Fitting a minibinder to a helix-turn-helix protein

A surface that mixes greasy side chains with arginines sets a binder two tasks. It has to cover the nonpolar atoms, and it has to leave each charge with either a partner or access to water. That was the problem at this site on a helix-turn-helix domain-containing protein from Rhizobiaceae.

Target sequence: MNPYSEPERLTIMLACCYKASQQHFSHLPLRYLISPPNHMLDAALARQVALYIFHEEFNVPRRRIVSMLGIARSTMLMAVRVIEARRADGVFDRMYHRVASRAGDLFMAELAKAAEAA

The binder began as a mostly helical protein of 92 residues with a very acidic tail: SLEEIISLLFDPPNSPVSPEKKKYFEKAQKENPGEITKILLSNFKRLTEVSDPDERRERLSYIGWGLEIWLLQNYADDDEDDEDWEEEEEEE

Predicted complex (target, then binder):
Amino acid sequence: MNPYSEPERLTIMLACCYKASQQHFSHLPLRYLISPPNHMLDAALARQVALYIFHEEFNVPRRRIVSMLGIARSTMLMAVRVIEARRADGVFDRMYHRVASRAGDLFMAELAKAAEAA
Amino acid sequence: SLEEIISLLFDPPNSPVSPEKKKYFEKAQKENPGEITKILLSNFKRLTEVSDPDERRERLSYIGWGLEIWLLQNYADDDEDDEDWEEEEEEE
């Protein structure tokens, strides 16, 4: 990872979010989180969790995420809205925090690898 | 049976069915009959391949959460009108 390249850094952050979500939804191949098959409900959920973490925990603006991914504005706005609403459920919120913590751990590991390579 | 599985998704042991989920489920069935059944059958088919009962129960809950979200995305009409896109972009 080139820490001086904002696009590369953001791409790695997003990959960590997808990977953390995929590790929790481990029956799903990563490509299904990135581009969920139509009507595959658990894949769509896993994607929204990943996008929400990227926005909420990594402080990436929704507009930036839409620009990076080429997704519809409504897709990103709905991901934020529905995940926030679902976090009111304690069981879901605890799962969310486990995935979010994992995403942070994965990104910190990528930063550490970049520091060692230097 | 399919109806038993739908009942479990809408009334799981730790997550009671909200009136809003029931409203959106009924709206979807009226406007697109059979759509939810088709979607759920496709998702449930993947569970029949899971031998571990604890894993199967866990993945069933993911399908349930996904259906709730899908219903909100496709049949909830009050969440899409009020989003203020430009204000988020002023954060550092």
């Amino acid at each position: 990872m080139n820490p001086y390249s904002e696009p590369e850094r953001l791409t790695i952050m997003l990959a960590c979010c997808y990977k953390a979500s995929q590790q929790h939804f481990s029956h799903l191949p990563l490509r299904y989180l990135i581009s969920p098959p139509n009507h595959m409900l658990d894949a769509a959920l896993a994607r929204q969790v990943a996008l929400y973490i990227f926005h909420e925990e990594f402080n990436v603006p929704r507009r930036r995420i839409v620009s990076m991914l080429g997704i519809a504005r409504s897709t990103m706005l709905m991901a934020v809205r529905v995940i926030e609403a679902r976090r009111a459920d304690g069981v879901f919120d605890r799962m969310y925090h486990r995935v979010a913590s994992r995403a942070g751990d994965l990104f910190m590991a990528e930063l550490a690898k970049a520091a060692e390579a230097a | 049976s399919l109806e038993e599985i739908i009942s479990l998704l809408f009334d799981p042991p730790n997550s009671p069915v909200s009136p809003e989920k029931k409203k959106y489920f009924e709206k979807a069935q009226k406007e697109n009959p059979g759509e939810i059944t088709k979607i759920l059958l496709s998702n449930f088919k993947r569970l029949t391949e899971v031998s571990d009962p604890d894993e199967r129960r866990e993945r069933l809950s993911y399908i349930g959460w996904g259906l709730e979200i899908w219903l909100l995305q496709n049949y909830a009409d009050d969440d899409e009108d009020d989003e203020d896109w430009e204000e988020e972009e002023e954060e550092e």

All structures and binding outcomes here were predicted by computer, and none was measured in an experiment. In each round a script edited the binder, and the result was compared with the working design, the best version up to that point.

Round 1 changed arginine 46 to tyrosine and glutamate 80 to glutamine. Arg46, in the binder's third helix, lay against target Met40 and formed a salt bridge with Asp42, while Glu80 only grazed target Arg81. The calculation disfavored the pair. Tyr46 hydrogen-bonded to target His27 instead, and Gln80 had no lasting partner. The new bond probably did not repay the lost charge pairing.

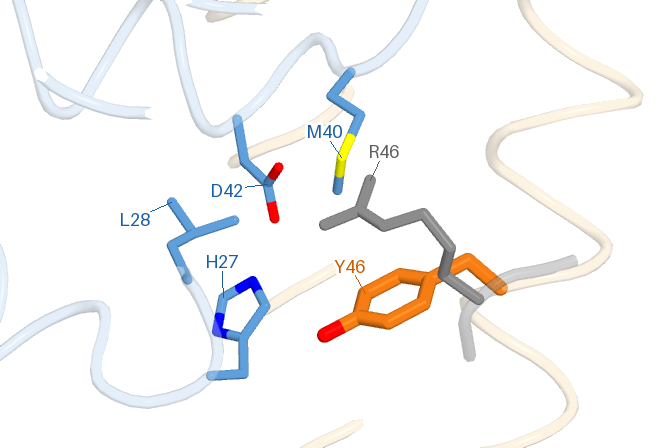
Arginine 46 to tyrosine, with the old side chain in gray, the new one in orange, and target His27, Met40 and Asp42 in blue. The close-ups each come from a single predicted structure, whose polar contacts are dashed; the text follows the consensus of the predictions, so the two can differ.

Round 2 changed serine 42 to phenylalanine and leucine 72 to methionine. Ser42, in the third helix, had no regular contact, and Leu72, in the fourth, rested on target Val82. This version was favored and became the working design. Phe42 covered target His39 and Met40, while Met72 stayed on Val82. The added aromatic packing was the likelier source of the gain, though neither edit was tried alone.

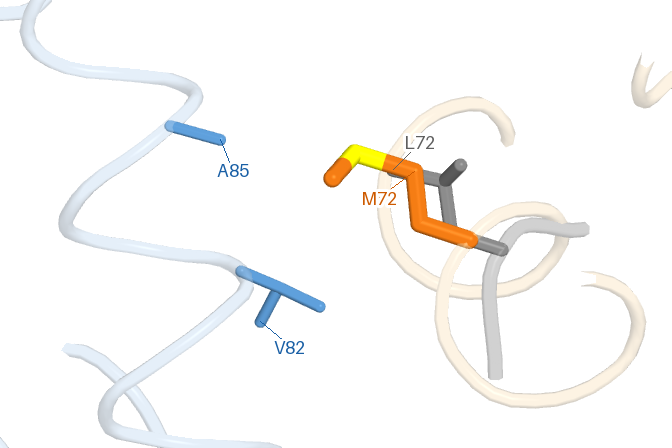
Leucine 72 to methionine, beside target Val82 and Ala85.

Round 3 combined isoleucine 39 to phenylalanine, arginine 59 to tryptophan and glutamate 89 to aspartate. On the target, Ile39 touched His39 and Leu41, Arg59 touched His27, and Glu89 touched Arg63. The calculation strongly disfavored the set and could not place the binder reliably. Two larger rings may have crowded the interface, but there were no dependable contacts to check.

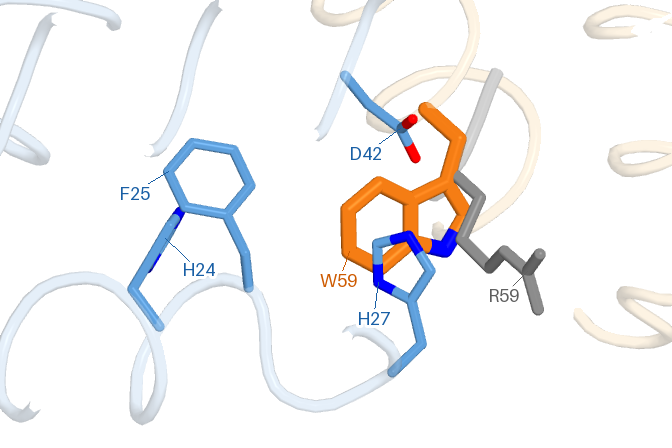
Arginine 59 to tryptophan, near target His24, Phe25, His27 and Asp42.

Round 4 changed tyrosine 62 to glutamate and aspartate 81 to leucine. Tyr62, in the fourth helix, hydrogen-bonded to target His24 and leaned on Phe25, His27 and Leu45. Asp81, in the fifth, touched target Leu77. The result was disfavored. Glu62 kept all of its predecessor's partners except His27, and Leu81 spread across target Ser74, Leu77 and Met78. Binder Glu68 also lost its packing against target Arg86. These mixed changes offered no clear explanation.

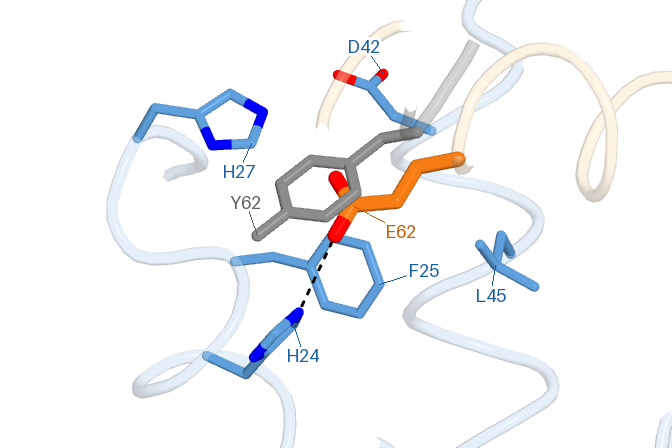
Tyrosine 62 to glutamate, among target His24, Phe25, His27 and Leu45.

Round 5 changed glutamate 88 to aspartate and glutamate 92 to glutamine. These tail residues formed salt bridges with target Arg62 and Arg63, respectively. The calculation was essentially indifferent, so the working design stood. Asp88 kept its bridge and Gln92 let go, while binder Glu80 and Asp81 paired with target Arg81. With so many acids available, the tail seemed able to trade one pairing for another.

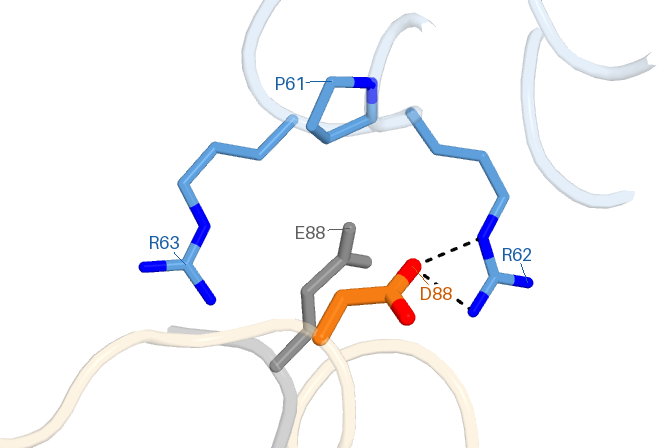
Glutamate 88 to aspartate, with target Pro61, Arg62 and Arg63.

Round 6 brought together tyrosine 62 to glutamate, isoleucine 69 to leucine and glutamate 88 to aspartate. Tyr62 contacted target His24, Phe25, His27 and Leu45, Ile69 in the fourth helix touched target Val82, and Glu88 paired with target Arg62. The trio was favored by the calculation and carried forward. Leu69 reached target Leu45, Gln48 and Ala79 as well as Val82. Glu62 held on to His24 and Phe25, and Asp88 kept its bridge. Leucine branches farther from the backbone than isoleucine and may have fitted this largely nonpolar patch better, although its effect was not isolated.

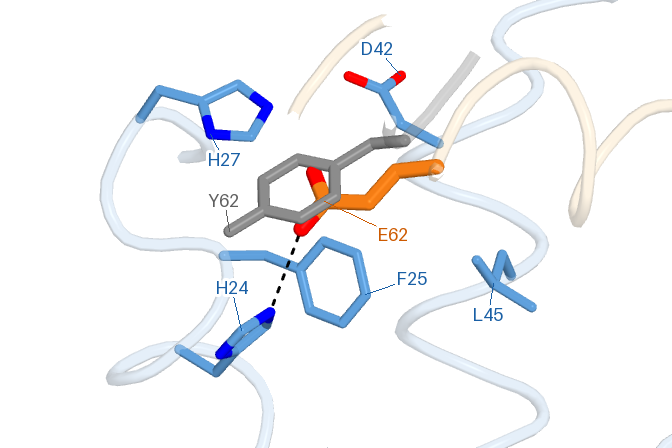
Tyrosine 62 to glutamate, shown with target His24, Phe25, His27, Asp42 and Leu45.

Round 7 changed arginine 59 to leucine and aspartate 88 to histidine. Arg59 lay along target His27, and Asp88 bridged to target Arg62. This variant was strongly disfavored, with no trustworthy arrangement of the complex. Removing an acid beside an arginine was a plausible cost, but the loss of Arg59, shared with round 3, could also have been responsible.

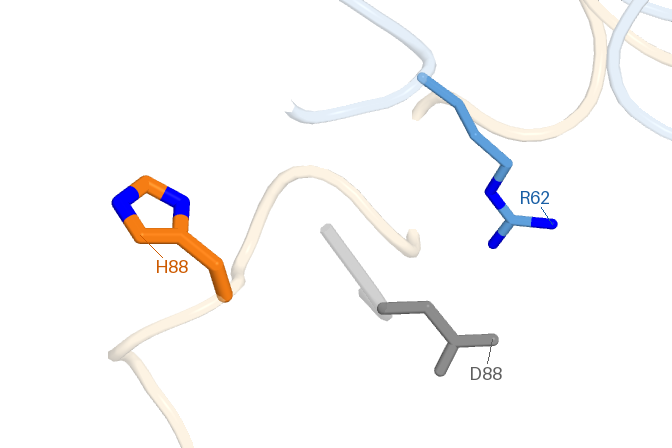
Aspartate 88 to histidine near target Arg62, with the variant overlaid on the earlier design's pose.

Round 8 changed serine 18 to proline, tryptophan 85 to methionine and glutamate 92 to glutamine. Ser18 and Glu92, both in loops, had no stable partners, whereas Trp85 in the fifth helix spanned target Arg62, Arg63, Val66, Arg73 and Leu77. The calculation favored the combination, and all three edits were kept. Pro18 settled against target Arg86, and the backbone of binder Pro16 hydrogen-bonded to that arginine in place of Phe10. Binder Lys21 no longer held its positive charge close by. Met85 touched only target Arg62 and Arg63. Proline may have steadied the loop in a useful shape, but the credit could not be divided.

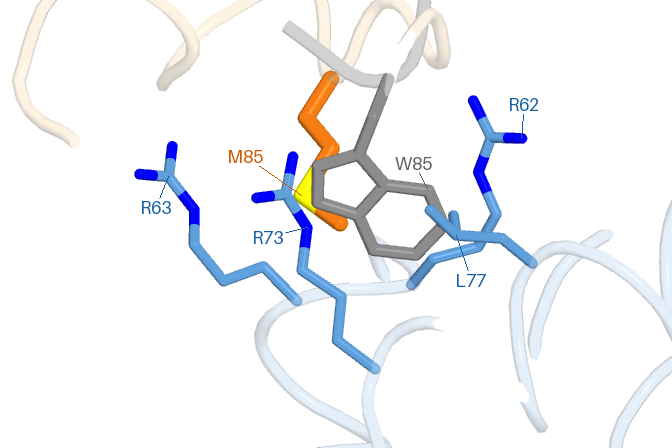
Tryptophan 85 to methionine near target Arg62, Arg63, Arg73 and Leu77, with the old binder overlaid on the new pose.

Round 9 combined glutamate 35 to histidine, phenylalanine 42 to alanine and arginine 46 to threonine, all in the third helix. Glu35 brushed target His39, Phe42 covered His39 and Met40, and Arg46 engaged Met40 and Asp42. The edits were disfavored. Ala42 scarcely reached target His39, and His35 and Thr46 made no consistent contact. The shorter side chains at 42 and 46 probably cost both packing and charge pairing.

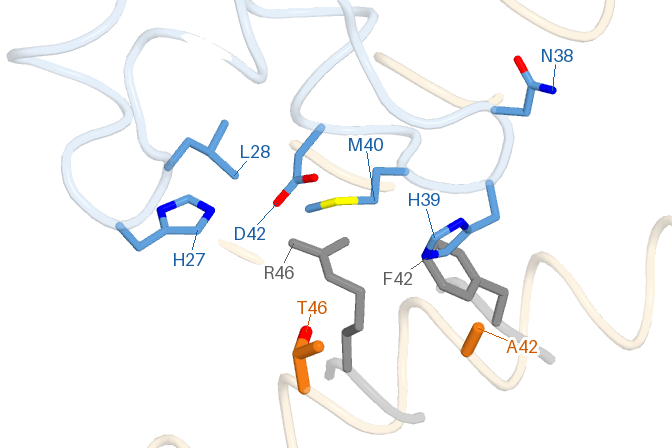
Phenylalanine 42 to alanine and arginine 46 to threonine, facing target His39, Met40 and Asp42.

Round 10 changed arginine 59 to glutamine, aspartate 78 to valine and glutamate 83 to aspartate. Arg59 touched and hydrogen-bonded to target His27, while the two acids in the fifth helix had no fixed partners. The variant was neither favored nor disfavored and was set aside. Gln59 still touched His27 without the bond, and Val78 met target Ser74 and Met78. A small loss and a small gain may have cancelled.

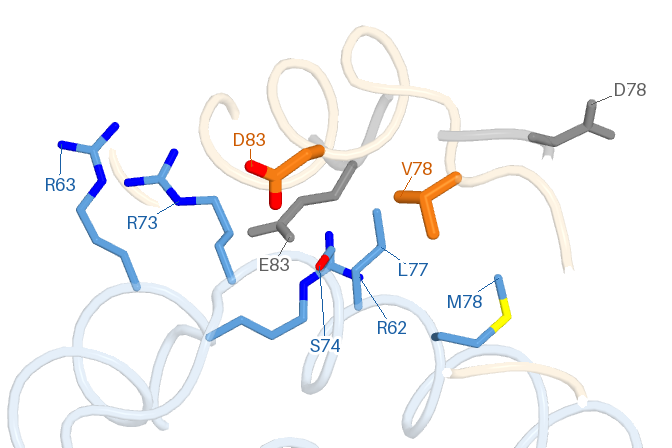
Aspartate 78 to valine and glutamate 83 to aspartate, with target Arg62, Arg63, Ser74 and Met78.

Round 11 changed isoleucine 39 to valine and tryptophan 70 to tyrosine. Both old residues pressed on target Leu41, and Ile39 also met His39. The calculation had no real preference, leaving the working design as it was. Val39 and Tyr70 kept the same partners, which suggested that these positions tolerated somewhat smaller side chains of similar chemistry.

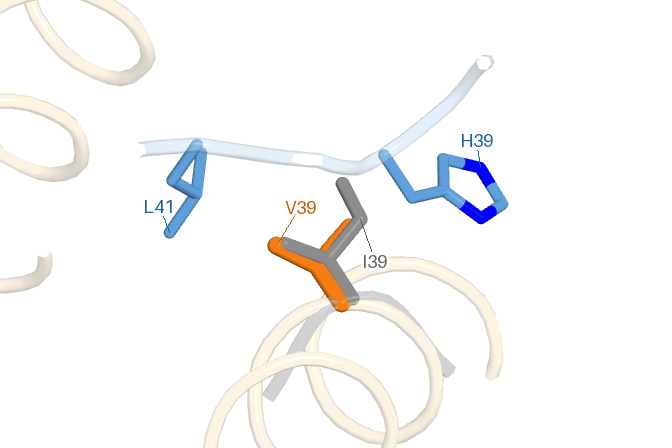
Isoleucine 39 to valine, against target His39 and Leu41.

Round 12 combined glycine 66 to tyrosine, glutamine 73 to tyrosine and glutamine 92 to glutamate. In the fourth helix, Gly66 skimmed target Leu41 and Leu45, and Gln73 bonded to the backbone of target Thr75 while touching Met78. Gln92 had no regular partner. The set was strongly disfavored, and no reliable complex emerged. A ring may not have fitted where glycine faced the target, though replacing Gln73 was another possible cause.

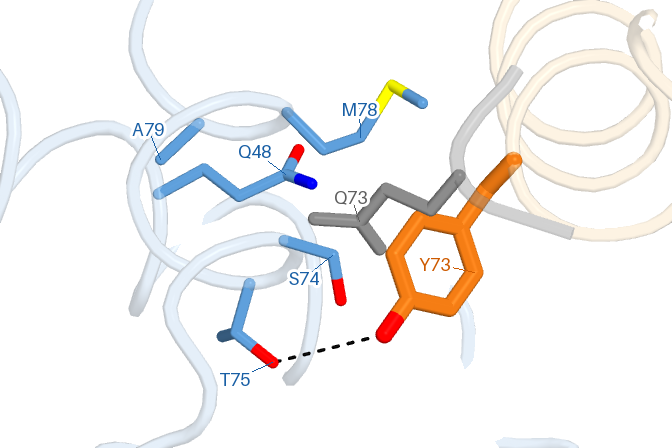
Glutamine 73 to tyrosine, near target Gln48, Thr75, Met78 and Ala79.

Round 13 changed glutamate 68 to alanine and glutamate 80 to leucine. Glu68, in the fourth helix, rested on target Val82 and formed a salt bridge with Arg86. Glu80 lightly touched target Leu77 and Arg81. The calculation strongly disfavored these edits. Leu80 gained target Ser74, Leu77 and Met78, but Ala68 hardly reached Val82. Binder Pro16 also lost its bond to Arg86, and binder Trp65 left target Val91 and Phe92. The Glu68 bridge had probably helped organize that whole region.

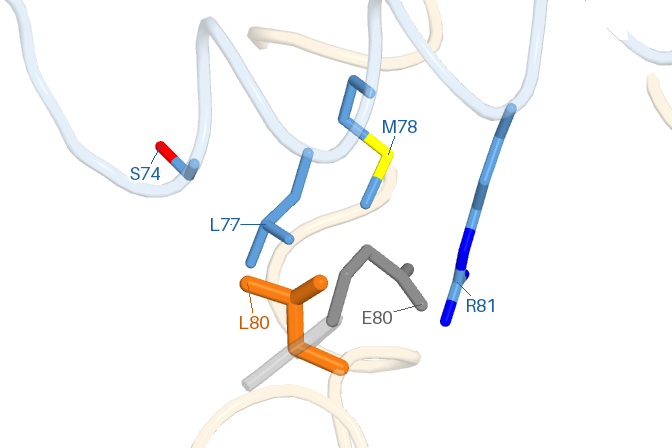
Glutamate 80 to leucine, beside target Ser74, Leu77, Met78 and Arg81.

Round 14 changed asparagine 43 to glutamate and glutamate 89 to aspartate. Asn43, in the third helix, hydrogen-bonded to the target backbone at His39 and Leu41 and nestled against Leu41. Glu89 had no persistent contact. The pair was strongly disfavored. Glu43 lost the His39 bond and placed a negative charge near target Asp42, and binder Phe42 slipped off His39. Repulsion and a poorer fit likely outweighed the new bridge from Asp89 to target Arg63.

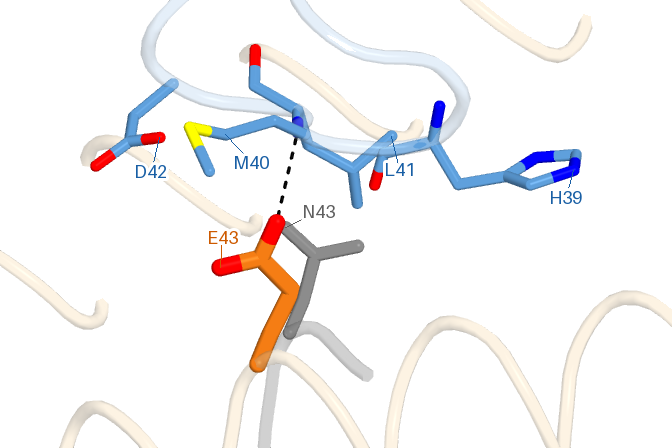
Asparagine 43 to glutamate, with target His39, Met40, Leu41 and Asp42.

Round 15 changed glutamate 80 to aspartate and aspartate 88 to glutamate. Glu80 grazed target Leu77 and Arg81, and Asp88 had no settled partner in this model. The outcome was about even, and neither edit was kept. Neither new residue held a contact, and preserving both charges presumably left the tail much the same.

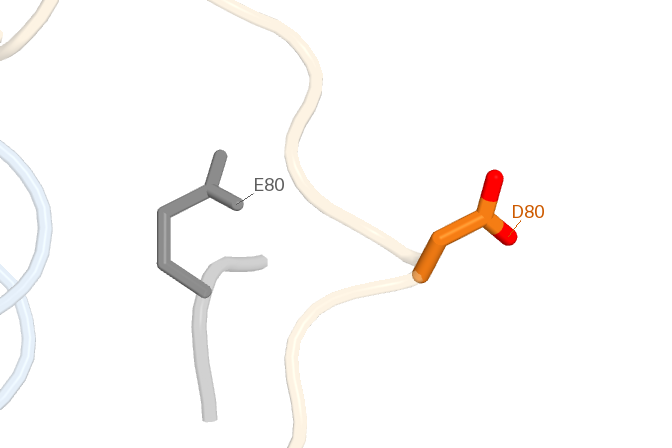
Glutamate 80 to aspartate, with the old binder overlaid on the new pose and no target residue near enough to draw.

Round 16 changed asparagine 43 to histidine and tryptophan 70 to tyrosine. Asn43 bonded to the target backbone at His39 and Leu41, and both old residues touched Leu41. The calculation disfavored this version. His43 preserved the bonds and also met target Met40, while Tyr70 stayed on Leu41. However, binder Arg46 lost Met40, and around target Arg86 the Pro16 bond vanished and binder Lys21 drew close again. Since Tyr70 had been tolerated in round 11, the bulkier histidine was the likelier cause.

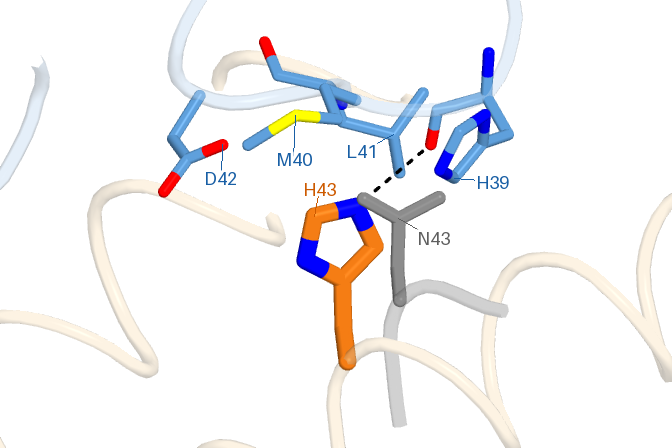
Asparagine 43 to histidine, beside target His39, Met40, Leu41 and Asp42.

Round 17 changed aspartate 81 to leucine and aspartate 84 to leucine in the fifth helix. Asp81 just reached target Leu77, and Asp84 bonded through its backbone to target Arg62. The pair was favored by the calculation and adopted. Leu84 lay across target Leu77, Met78 and Arg81, while Leu81 only brushed Ser74 and Met78. Binder Met85 met target Arg73 and Ser74, and binder Glu87 bridged to Arg81. Covering the nonpolar patch with Leu84 probably mattered more, as Leu81 made little contact and had also appeared in a disfavored pair.

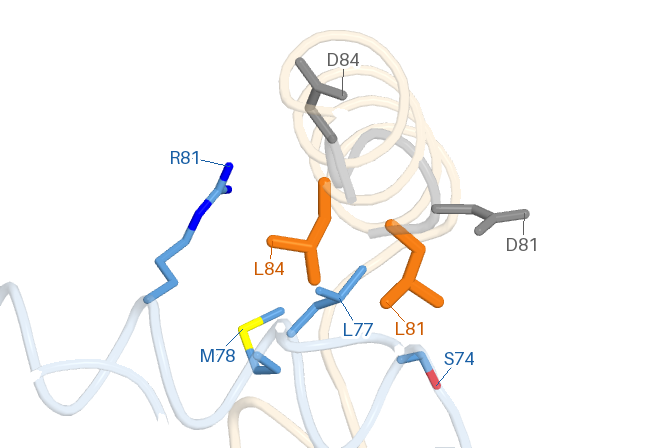
Aspartate 84 to leucine and aspartate 81 to leucine near target Ser74, Leu77, Met78 and Arg81, with the old binder overlaid on the new pose.

That working design was the best overall, and the calculation strongly favored it over the start. It carried the edits from rounds 2, 6, 8 and 17, giving the binder Pro18, Phe42, Glu62, Leu69, Met72, Leu81, Leu84, Met85, Asp88 and Gln92.

Final sequence: SLEEIISLLFDPPNSPVPPEKKKYFEKAQKENPGEITKILLFNFKRLTEVSDPDERRERLSEIGWGLELWLMQNYADDDELDELMEEDEEEQ

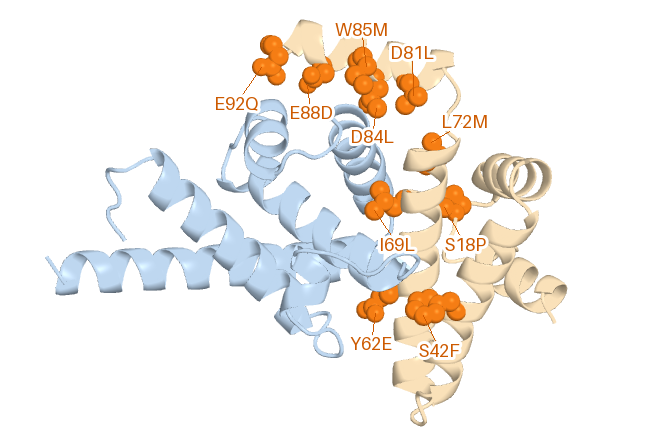
The final complex, with the target in pale blue, the binder in pale orange and the side chains that differ from the start as orange spheres.

Against this target, the predictions favored nonpolar packing bordered by well-placed polar groups. Binder Ile39, Phe42, Leu67 and Trp70 gathered around target His39, Met40 and Leu41, with a small neutral amide at binder position 43 to bond to the backbone and an arginine at 46 to meet target Asp42. Along the fourth helix, Trp65, Leu69 and Met72 covered the target's Leu45, Met78, Val82 and Phe92. Beside them, Arg59 and Glu62 bonded to the target's histidines, Gln73 to its backbone, and Glu68 and the Pro16 backbone to its Arg86. In the tail, the favored pattern put nonpolar side chains at 84 and 85 and kept acids at 87, 88 and 91 opposite the target's arginines.

The predictions tolerated several conservative swaps but went against variants with large rings at binder positions 39, 59, 66 or 73, an acid or histidine at 43, or no acid at 88, although each came with other edits. They also went against giving up the salt bridges of Arg46 or Glu68, even when new contacts formed elsewhere.